Remodelling an antibody Fv against a pentapeptide repeat protein

The target is a pentapeptide repeat-containing protein from unclassified Nostoc, possibly one domain of a longer chain. The binder is an antibody Fv, made of a heavy variable domain (VH) and a light variable domain (VL). Residues are numbered sequentially along each chain shown.

Target sequence: MRGVDLCNINLEGSILIIDLSGAILRKANLRNTLWGDHCSCQEADFSGSDFTGINNESSCVFLRCNFSNTIWNQADLWQSTFEDCDLTDVNFDNADFSEVKLYG

Starting design: VH: EVQLQQSGPELEKPGASVKISCKASGYVSEELVFNWVKQSNGKSLEWIGNIDLEDGETSYNQKFKGRATLTVDKSSSTAYMQLKSLTSEDSAVYYCARSRGGRALFRYWGQGTTLTVSS VL: DIQMTQSPASLSASVGETVTITCRASKNIDKKLAWYQQKQGKSPQLLVYNANLRKEGVPSRFSGSGSGTQFSLKINSLQPEDFGSYYCQHLDEYSTTFGGGTKLEIK

Structure prediction before any mutation:
Amino acid sequence: MRGVDLCNINLEGSILIIDLSGAILRKANLRNTLWGDHCSCQEADFSGSDFTGINNESSCVFLRCNFSNTIWNQADLWQSTFEDCDLTDVNFDNADFSEVKLYG
Amino acid sequence: EVQLQQSGPELEKPGASVKISCKASGYVSEELVFNWVKQSNGKSLEWIGNIDLEDGETSYNQKFKGRATLTVDKSSSTAYMQLKSLTSEDSAVYYCARSRGGRALFRYWGQGTTLTVSS
Amino acid sequence: DIQMTQSPASLSASVGETVTITCRASKNIDKKLAWYQQKQGKSPQLLVYNANLRKEGVPSRFSGSGSGTQFSLKINSLQPEDFGSYYCQHLDEYSTTFGGGTKLEIK
């Protein structure tokens, strides 16, 4: 998926089991998505995307992804890892990040 | 679509054994854990135990240890619960529910299996 | 082992009213608590987890609160579909315990 332009894509309610490394998903609708096995991403751009209601069925690993200006209301990413990600202007107050690992 | 389909109603006599199945379909993850819950007289919920689909590891509520046996068939994504030495107190609806790993959060439930134990 | 004490055991209310159901844990469980709704003849359905996070698709009239040992589920402006039973649950890593339930009936 490297360099694939998926800006503004509507994936609401989808089950995501694909490697999105290198994909460009700016301002995507990812509401109520289920992130399954092997859904780990390196260097993807999710800036401005809506992750409201996302949950996962396996630990996700996000490495060097851009999550700036994203929405995470009611999100559940239990035991997922964010390493060296841009989390600028993200509000986690309405999300379960208590078991999420943050590095960098 | 994530689903759990349980086997049909059971009628048994005291002292017998019963085996109830629960098949996962839709999305079946490597971290799927089957949980079993007893509901007596349409009221209290009691967790019986769980079993990890991938490696068959189990945890049991002490109340049911030695009477309940949990097994899985990984190839069919199906869990089984066997209850031995049935009494009338085992008459209940039994649910399977799925969780992820060690977190007992049940987003998806089977439809329930009614067990009636009578002489 | 952690005991979950839920109250009231039953509650009558009218459509449009606001109700609160409580759950007390015997030990500090932080925010590791979920709420389930069960309609007559149906399986339980997850409403709230980690004390205050609504599951996707649950109406905003449901709100959970609390931490430590004291927890509440508040249902604003009751709708006909809200009548049924409600259960709290302690979210442990390898075991779990349910509260005794609250039956919410139409007045």

The structures and the outcomes below are all computational predictions, judged at the binding interface; nothing here has been measured.

The site is a set of target loops rich in acidic and polar residues: Asp37, Glu57, Asp76 and Asp96 supply negative charge, while Ile15, Ile17, Leu34 and Trp78 offer greasier surface. In the starting model, VH Tyr27 lies among target Ile15, Ile17 and Leu34. Four CDR-H3 arginines, at 98, 100, 103 and 107, face the acidic and polar loops. VL sits near target Asn94 and Asp96, mostly through CDR-L2. Each variant below is compared with the parent, meaning the best design so far.

Problem: VH Glu30, in CDR-H1, sits close to target Asp37, a like charge. What does Glu30 to Lys do?

Solution: Computed binding is essentially unchanged, so the parent stays. The backbone hydrogen bond from residue 30 to target Asp37 survives, as does the contact with that residue, but Glu30's hydrogen bond to target His38 goes. Relief from the like charge may roughly cancel that loss.

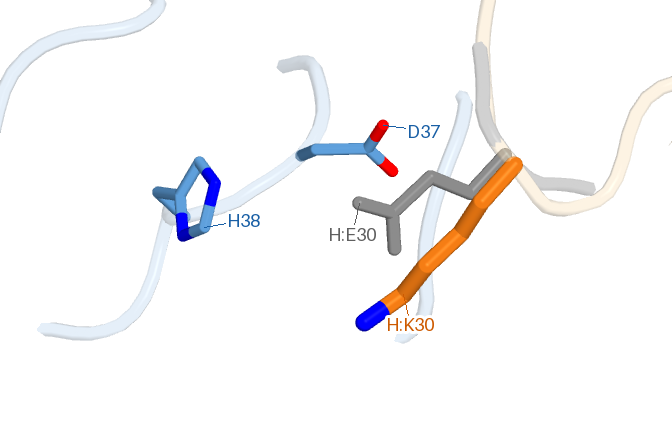
VH Glu30 to Lys beside target Asp37 and His38, with the old side chain in gray, the new one in orange and target residues in blue. Only one of the repeated predictions is pictured each time, with dashes for its possible hydrogen bonds; the text follows the consensus of the predictions, so the two can differ.

Problem: VH Gly101, in CDR-H3, has no steady contact with the target. What happens with Gly101 to Lys?

Solution: This variant is a better predicted binder and becomes the new parent. The contacts say little about why, since Lys101 only grazes target Trp78. An added positive charge near an acidic surface may help, but that is a guess.

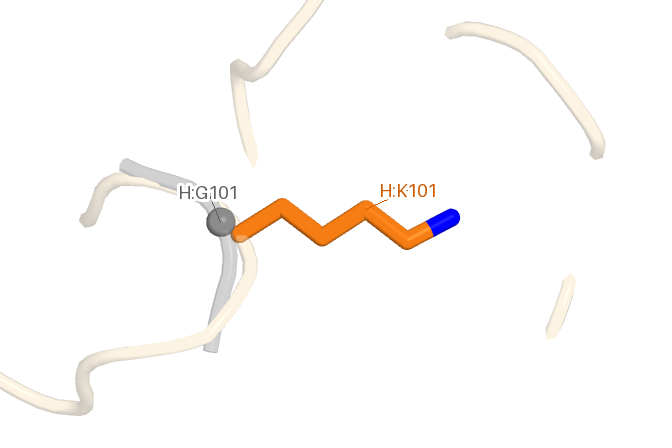
VH Gly101 to Lys, with no target residue close enough to be drawn.

Problem: With Lys101 in place, how does VH Glu30 to Lys fare in the new parent?

Solution: It ranks level with the parent, which is kept. Both side chains lie against target Asp37, and both leave the backbone hydrogen bond to it intact. Since the backbone makes that bond, swapping the side chain's charge may matter little.

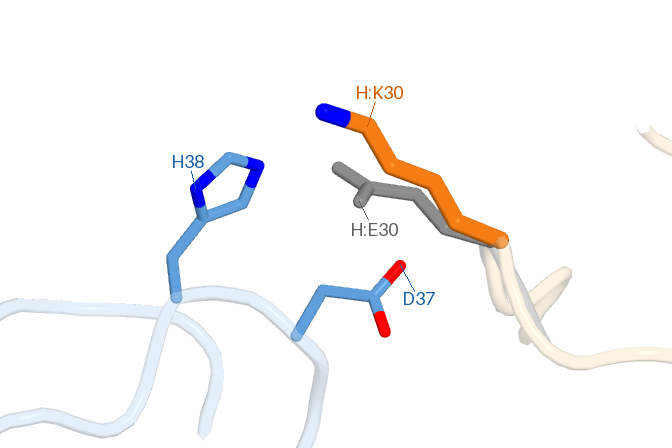
VH Glu30 to Lys in the Lys101 background, beside target Asp37 and His38.

Problem: VH Arg98, in CDR-H3, forms a salt bridge with target Glu57. Can an aromatic ring serve there, in Arg98 to Tyr?

Solution: Predicted affinity decreases sharply, and the mutation is dropped. The model gives no dependable placement for Tyr98, so its new contacts can't be described. What is plain is that tyrosine carries no positive charge to pair with Glu57, which probably accounts for part of the fall.

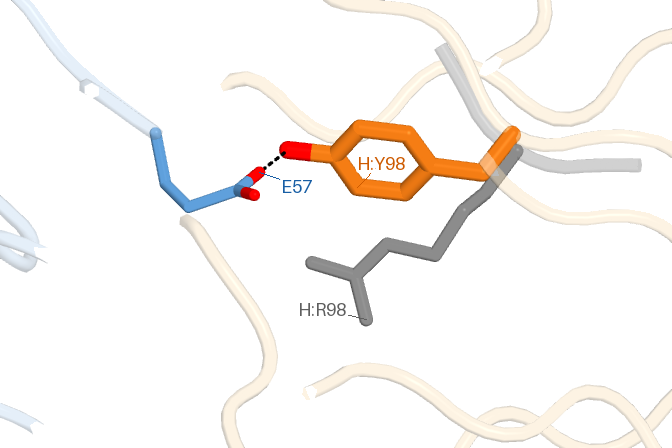
VH Arg98 to Tyr near target Glu57.

Problem: VL Tyr49 is a framework residue lying against target Asp96. What does a positive charge do here, in Tyr49 to Arg?

Solution: There is no real change in computed binding, and the parent keeps its tyrosine. Arg49 gains plenty on paper: salt bridges with target Asp76 and Asp96, and side-chain hydrogen bonds to the backbone of Gln74 and Ala75. But VH Arg103 already pairs with both aspartates, so the extra charge may be partly redundant.

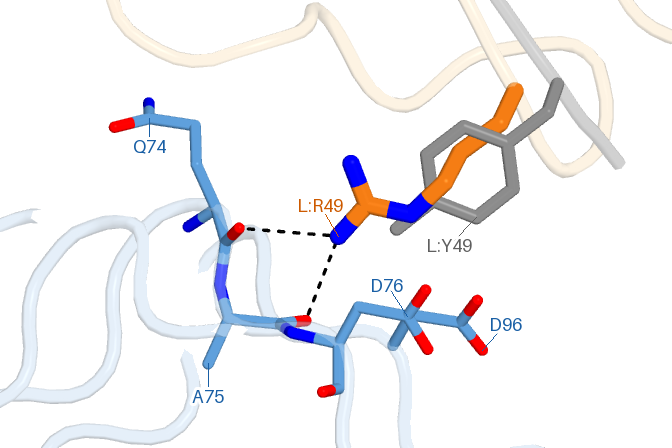
VL Tyr49 to Arg near target Gln74, Ala75, Asp76 and Asp96.

Problem: VH Arg103, in CDR-H3, bridges target Asp76 and Asp96 and rests on Trp78. What if it becomes aromatic, as Arg103 to Tyr?

Solution: The variant ranks far lower and is set aside. Tyr103 still touches Asp76 and Trp78 and hydrogen-bonds to Asp76, but both salt bridges are gone. Nearby, VL Tyr49 trades its contact with Asp96 for a hydrogen bond to the backbone of target Gln74. A neutral ring seems a weak substitute for a charge between two acids.

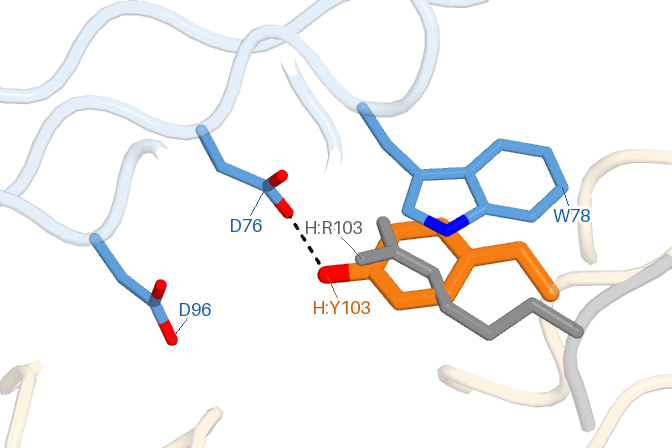
VH Arg103 to Tyr near target Asp76, Trp78 and Asp96.

Problem: VH Arg100, in CDR-H3, hydrogen-bonds to target Asn56 and Ser59 and to the backbone of Glu57 and Trp78. Can a shorter polar side chain do the job, in Arg100 to Asn?

Solution: Computed binding goes down by a large margin, so Arg100 remains. Asn100 keeps only the hydrogen bond to the backbone of Glu57 and some contact with that residue. Small gains by VH Tyr27, Ser29 and Arg107 don't make up for it. Asparagine is probably too short to span the same group of partners.

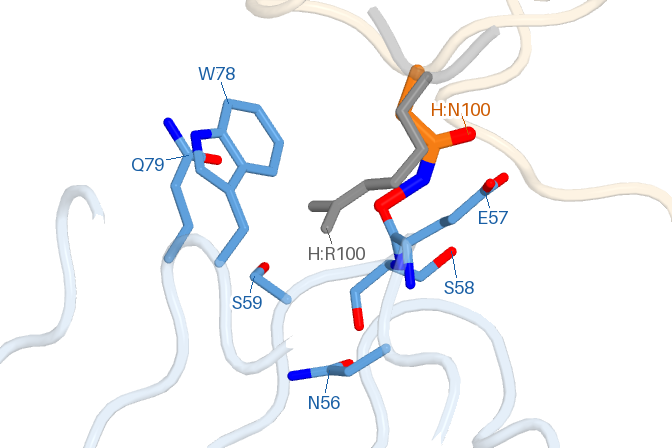
VH Arg100 to Asn near target Asn56, Glu57, Ser58, Ser59, Trp78 and Gln79.

Problem: What if the charge at VH position 103 is reversed, with Arg103 to Glu?

Solution: It is a much poorer predicted binder, and the parent stands. The new side chain has no reliable modelled position. Even so, the likely trouble is simple: an acid replaces the partner of target Asp76 and Asp96, where like charges should repel.

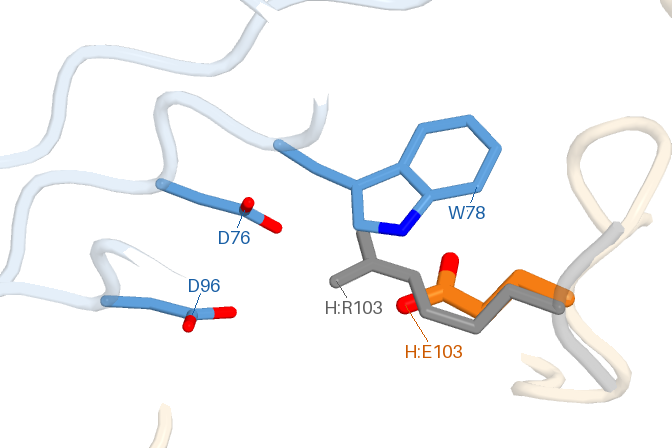
VH Arg103 to Glu near target Asp76, Trp78 and Asp96.

Problem: VH Tyr108, late in CDR-H3, lightly brushes target Leu34, Asn55 and Glu57. What does Tyr108 to Arg do?

Solution: Predicted affinity decreases, and Tyr108 is retained. Arg108 settles into no steady contact with the target, despite Glu57 being near. VH Ser29 picks up a hydrogen bond to target Asp37, evidently not enough to compensate. Losing the aromatic ring beside Leu34 may contribute, though the original contacts were slight.

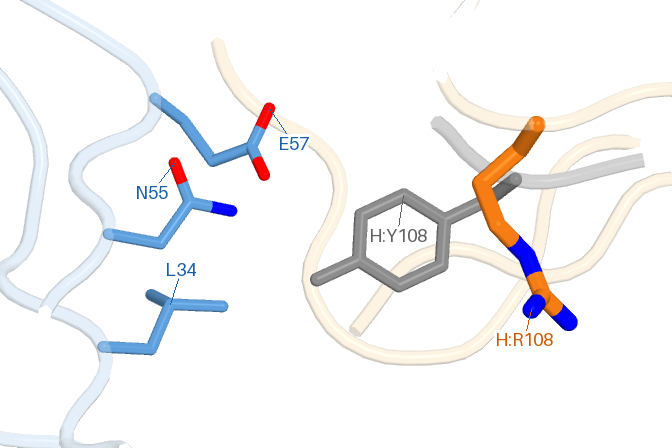
VH Tyr108 to Arg near target Leu34, Asn55 and Glu57.

Problem: Methionine is long and flexible but uncharged. How does it do at VH position 103, as Arg103 to Met?

Solution: This variant falls well below the parent, which carries on unchanged. Met103 has no trustworthy placement in the model. It could in principle lie against target Trp78, but it can't form salt bridges with Asp76 and Asp96, and that missing charge is the likeliest cause.

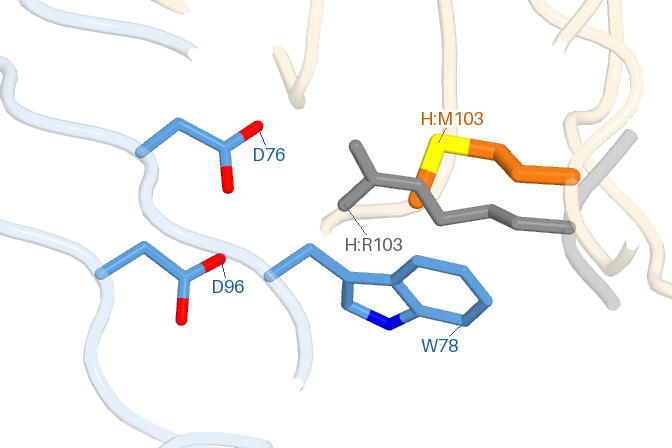
VH Arg103 to Met near target Asp76, Trp78 and Asp96.

Problem: VH Tyr27, in CDR-H1, touches target Ile15, Ile17, Leu34, Gly36 and Glu57 and hydrogen-bonds to Asp37. What does Tyr27 to Arg change?

Solution: The mutation makes a poorer predicted binder, so tyrosine stays. Arg27 still reaches Ile15, Ile17 and Gly36 but loses Leu34, Glu57 and the hydrogen bonds to Asp37. A new backbone hydrogen bond from VL Arg54 to target Gln74 doesn't rescue it. Tyrosine, part aromatic and part polar, seems to suit this mixed pocket better.

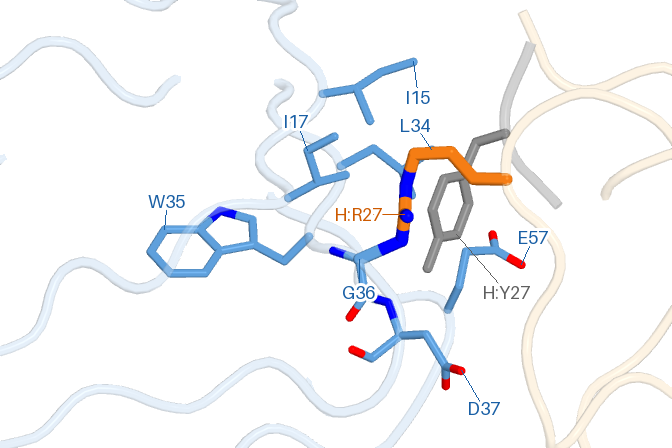
VH Tyr27 to Arg near target Ile15, Ile17, Leu34, Trp35, Gly36, Asp37 and Glu57.

Problem: VH Glu31, in CDR-H1, rests on target Ser58. What if the acid is kept but shortened, in Glu31 to Asp?

Solution: Computed binding holds steady, and the parent is not replaced. Asp31 leaves Ser58 and makes only marginal contact with target Glu57. The original contact was modest, so there was perhaps little to lose.

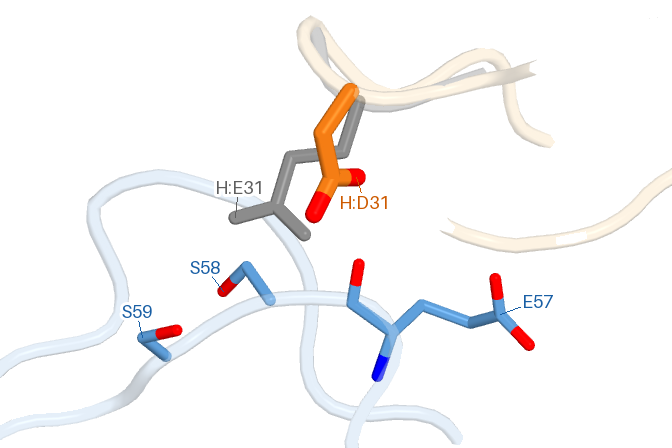
VH Glu31 to Asp near target Glu57, Ser58 and Ser59.

Problem: VH Arg107, in CDR-H3, lies on target Asn55 and forms a salt bridge with Asp76. What does a greasy side chain do there, in Arg107 to Leu?

Solution: The variant ranks lower, and Arg107 is kept. Leu107 skims Asn55 and has nothing to offer Asp76. Exchanging a charged side chain for a nonpolar one probably wastes this polar, acidic spot.

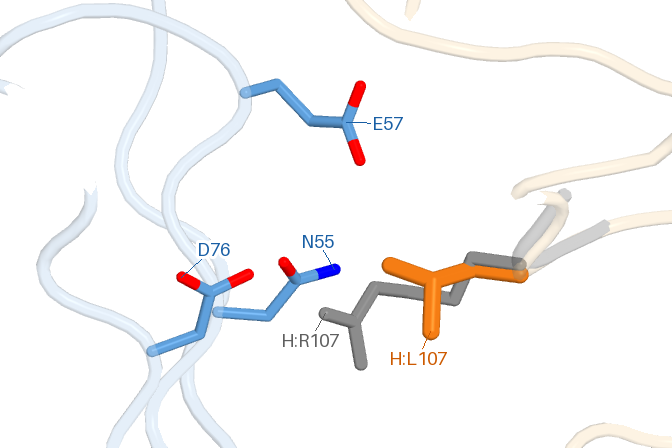
VH Arg107 to Leu near target Asn55, Glu57 and Asp76.

Problem: VL Glu56, in CDR-L2, sits against target Gly53. What happens when its side chain is removed, in Glu56 to Gly?

Solution: Nothing much: predicted affinity is about level, and the parent continues. Gly56 comes only marginally near target Asn32 and Gly53, while VH Arg107 gains contact with Asp76. The glutamate's side chain seems to have been contributing little.

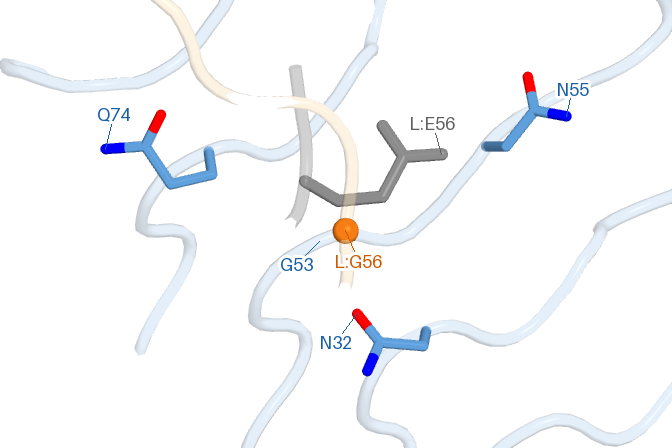
VL Glu56 to Gly near target Asn32, Gly53, Asn55 and Gln74.

Problem: VL Leu53, in CDR-L2, touches target Ala95 and Asp96. How does Leu53 to Lys compare?

Solution: It scores no differently in any meaningful way, so leucine remains. The Lys53 side chain hydrogen-bonds to the backbone of Ala95 and stays against Asp96, and VL Glu56 gains a hydrogen bond to target Asn55. Meanwhile VH Arg103 loses its salt bridge with Asp96. These gains and losses may balance out.

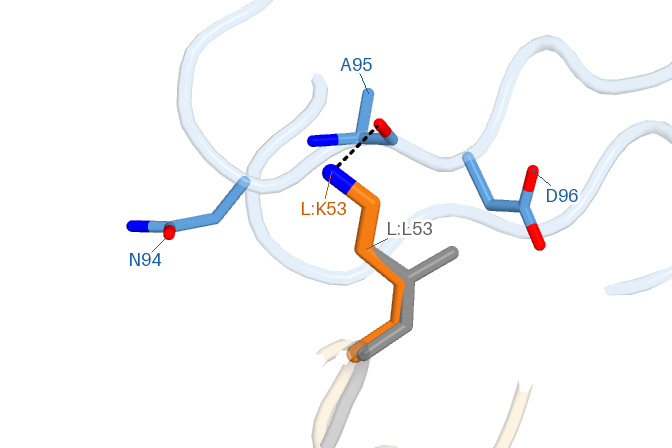
VL Leu53 to Lys near target Asn94, Ala95 and Asp96.

Problem: What does a larger aromatic side chain do at VL position 49, in Tyr49 to Trp?

Solution: Computed binding goes up, and Trp49 enters the parent. Where Tyr49 touched only target Asp96, Trp49 covers Ala75, Asp76 and Asp96. VL Glu56 lets go of Gly53 in the process. The broader ring probably gains by covering more surface.

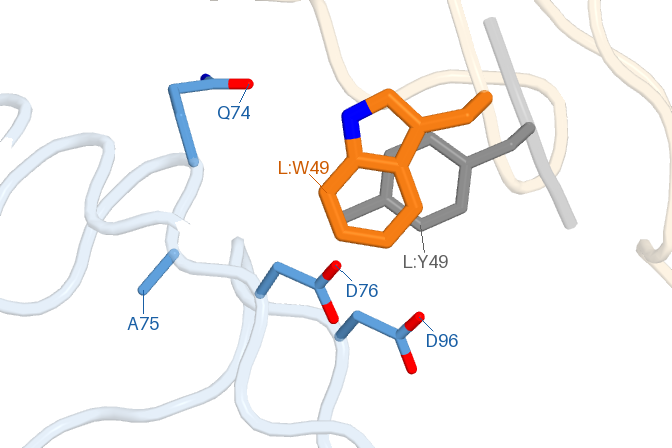
VL Tyr49 to Trp near target Gln74, Ala75, Asp76 and Asp96.

Problem: In this parent, VL Glu56 rests on target Asn32. What does Glu56 to His do?

Solution: It is a better predicted binder and becomes the parent. His56 keeps Asn32, adds contact with Gly53 and Gln74, and hydrogen-bonds to Gln74. A ring that can also hydrogen-bond seems to fit these polar neighbours.

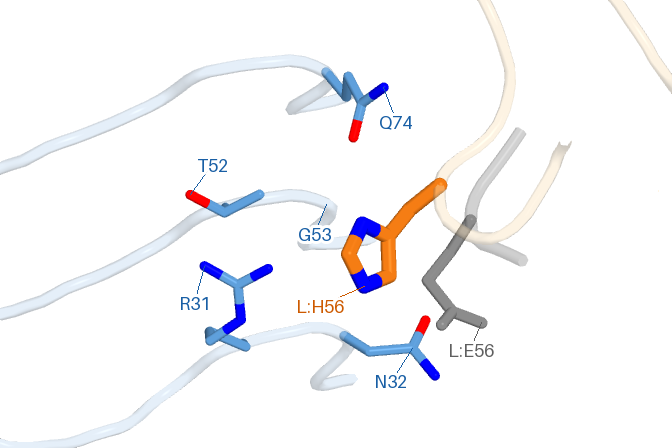
VL Glu56 to His near target Arg31, Asn32, Thr52, Gly53 and Gln74.

Problem: VH Arg107 now hydrogen-bonds to target Asn55 as well as bridging Asp76. What does a rigid residue do here, in Arg107 to Pro?

Solution: Predicted affinity drops steeply, and the parent is unchanged. The model offers no confident position for Pro107. Proline has neither the charge for Asp76 nor a side chain able to hydrogen-bond to Asn55, and its rigidity may also disturb the loop.

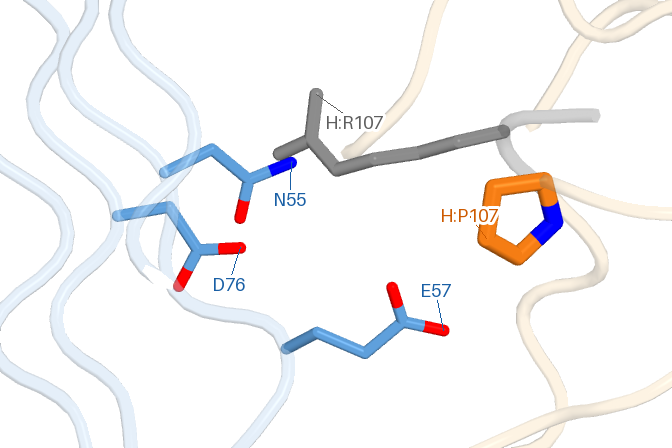
VH Arg107 to Pro near target Asn55, Glu57 and Asp76.

The overall best is therefore the design with VH Lys101, VL Trp49 and VL His56, which is predicted to bind far better than the start.

Final design: VH: EVQLQQSGPELEKPGASVKISCKASGYVSEELVFNWVKQSNGKSLEWIGNIDLEDGETSYNQKFKGRATLTVDKSSSTAYMQLKSLTSEDSAVYYCARSRKGRALFRYWGQGTTLTVSS VL: DIQMTQSPASLSASVGETVTITCRASKNIDKKLAWYQQKQGKSPQLLVWNANLRKHGVPSRFSGSGSGTQFSLKINSLQPEDFGSYYCQHLDEYSTTFGGGTKLEIK

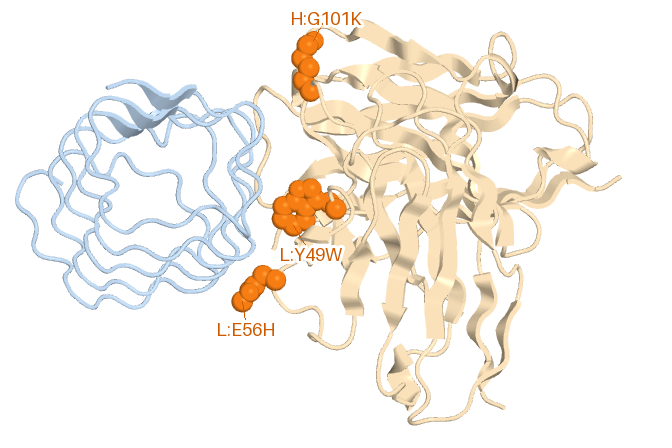
The whole final complex, with the target in pale blue, the binder in pale orange and the side chains that differ from the start as orange spheres.

What do the predictions favor against this target? Above all, arginines in CDR-H3. VH Arg98 faces Glu57, Arg103 bridges Asp76 and Asp96, Arg107 pairs with Asp76, and Arg100 hydrogen-bonds across the loop from Asn56 to Ser59 and to Trp78. Every replacement tried at these four positions is predicted to weaken binding, most of them severely. At 103, aromatic, acidic and greasy side chains all fail to stand in for the positive charge.

VH position 27 favors tyrosine, which combines greasy contact with hydrogen bonding to Asp37, and VH 108 favors tyrosine over arginine. Positive charge is therefore no cure-all, even on an acidic surface. At VL 49, arginine's salt bridges bring no predicted gain, whereas tryptophan's wider coverage does. At VL 56, histidine is favored over glutamate, while glycine merely matches it. VH Lys101 helps too, for reasons the contacts leave open.

Some positions look tolerant: VH 30 accepts glutamate or lysine, VH 31 glutamate or aspartate, and VL 53 leucine or lysine. The predictions favor leaving the arginine cluster alone, keeping acids away from Asp76 and Asp96, and seeking gains at the edges, where broad or hydrogen-bonding side chains can cover more of the target.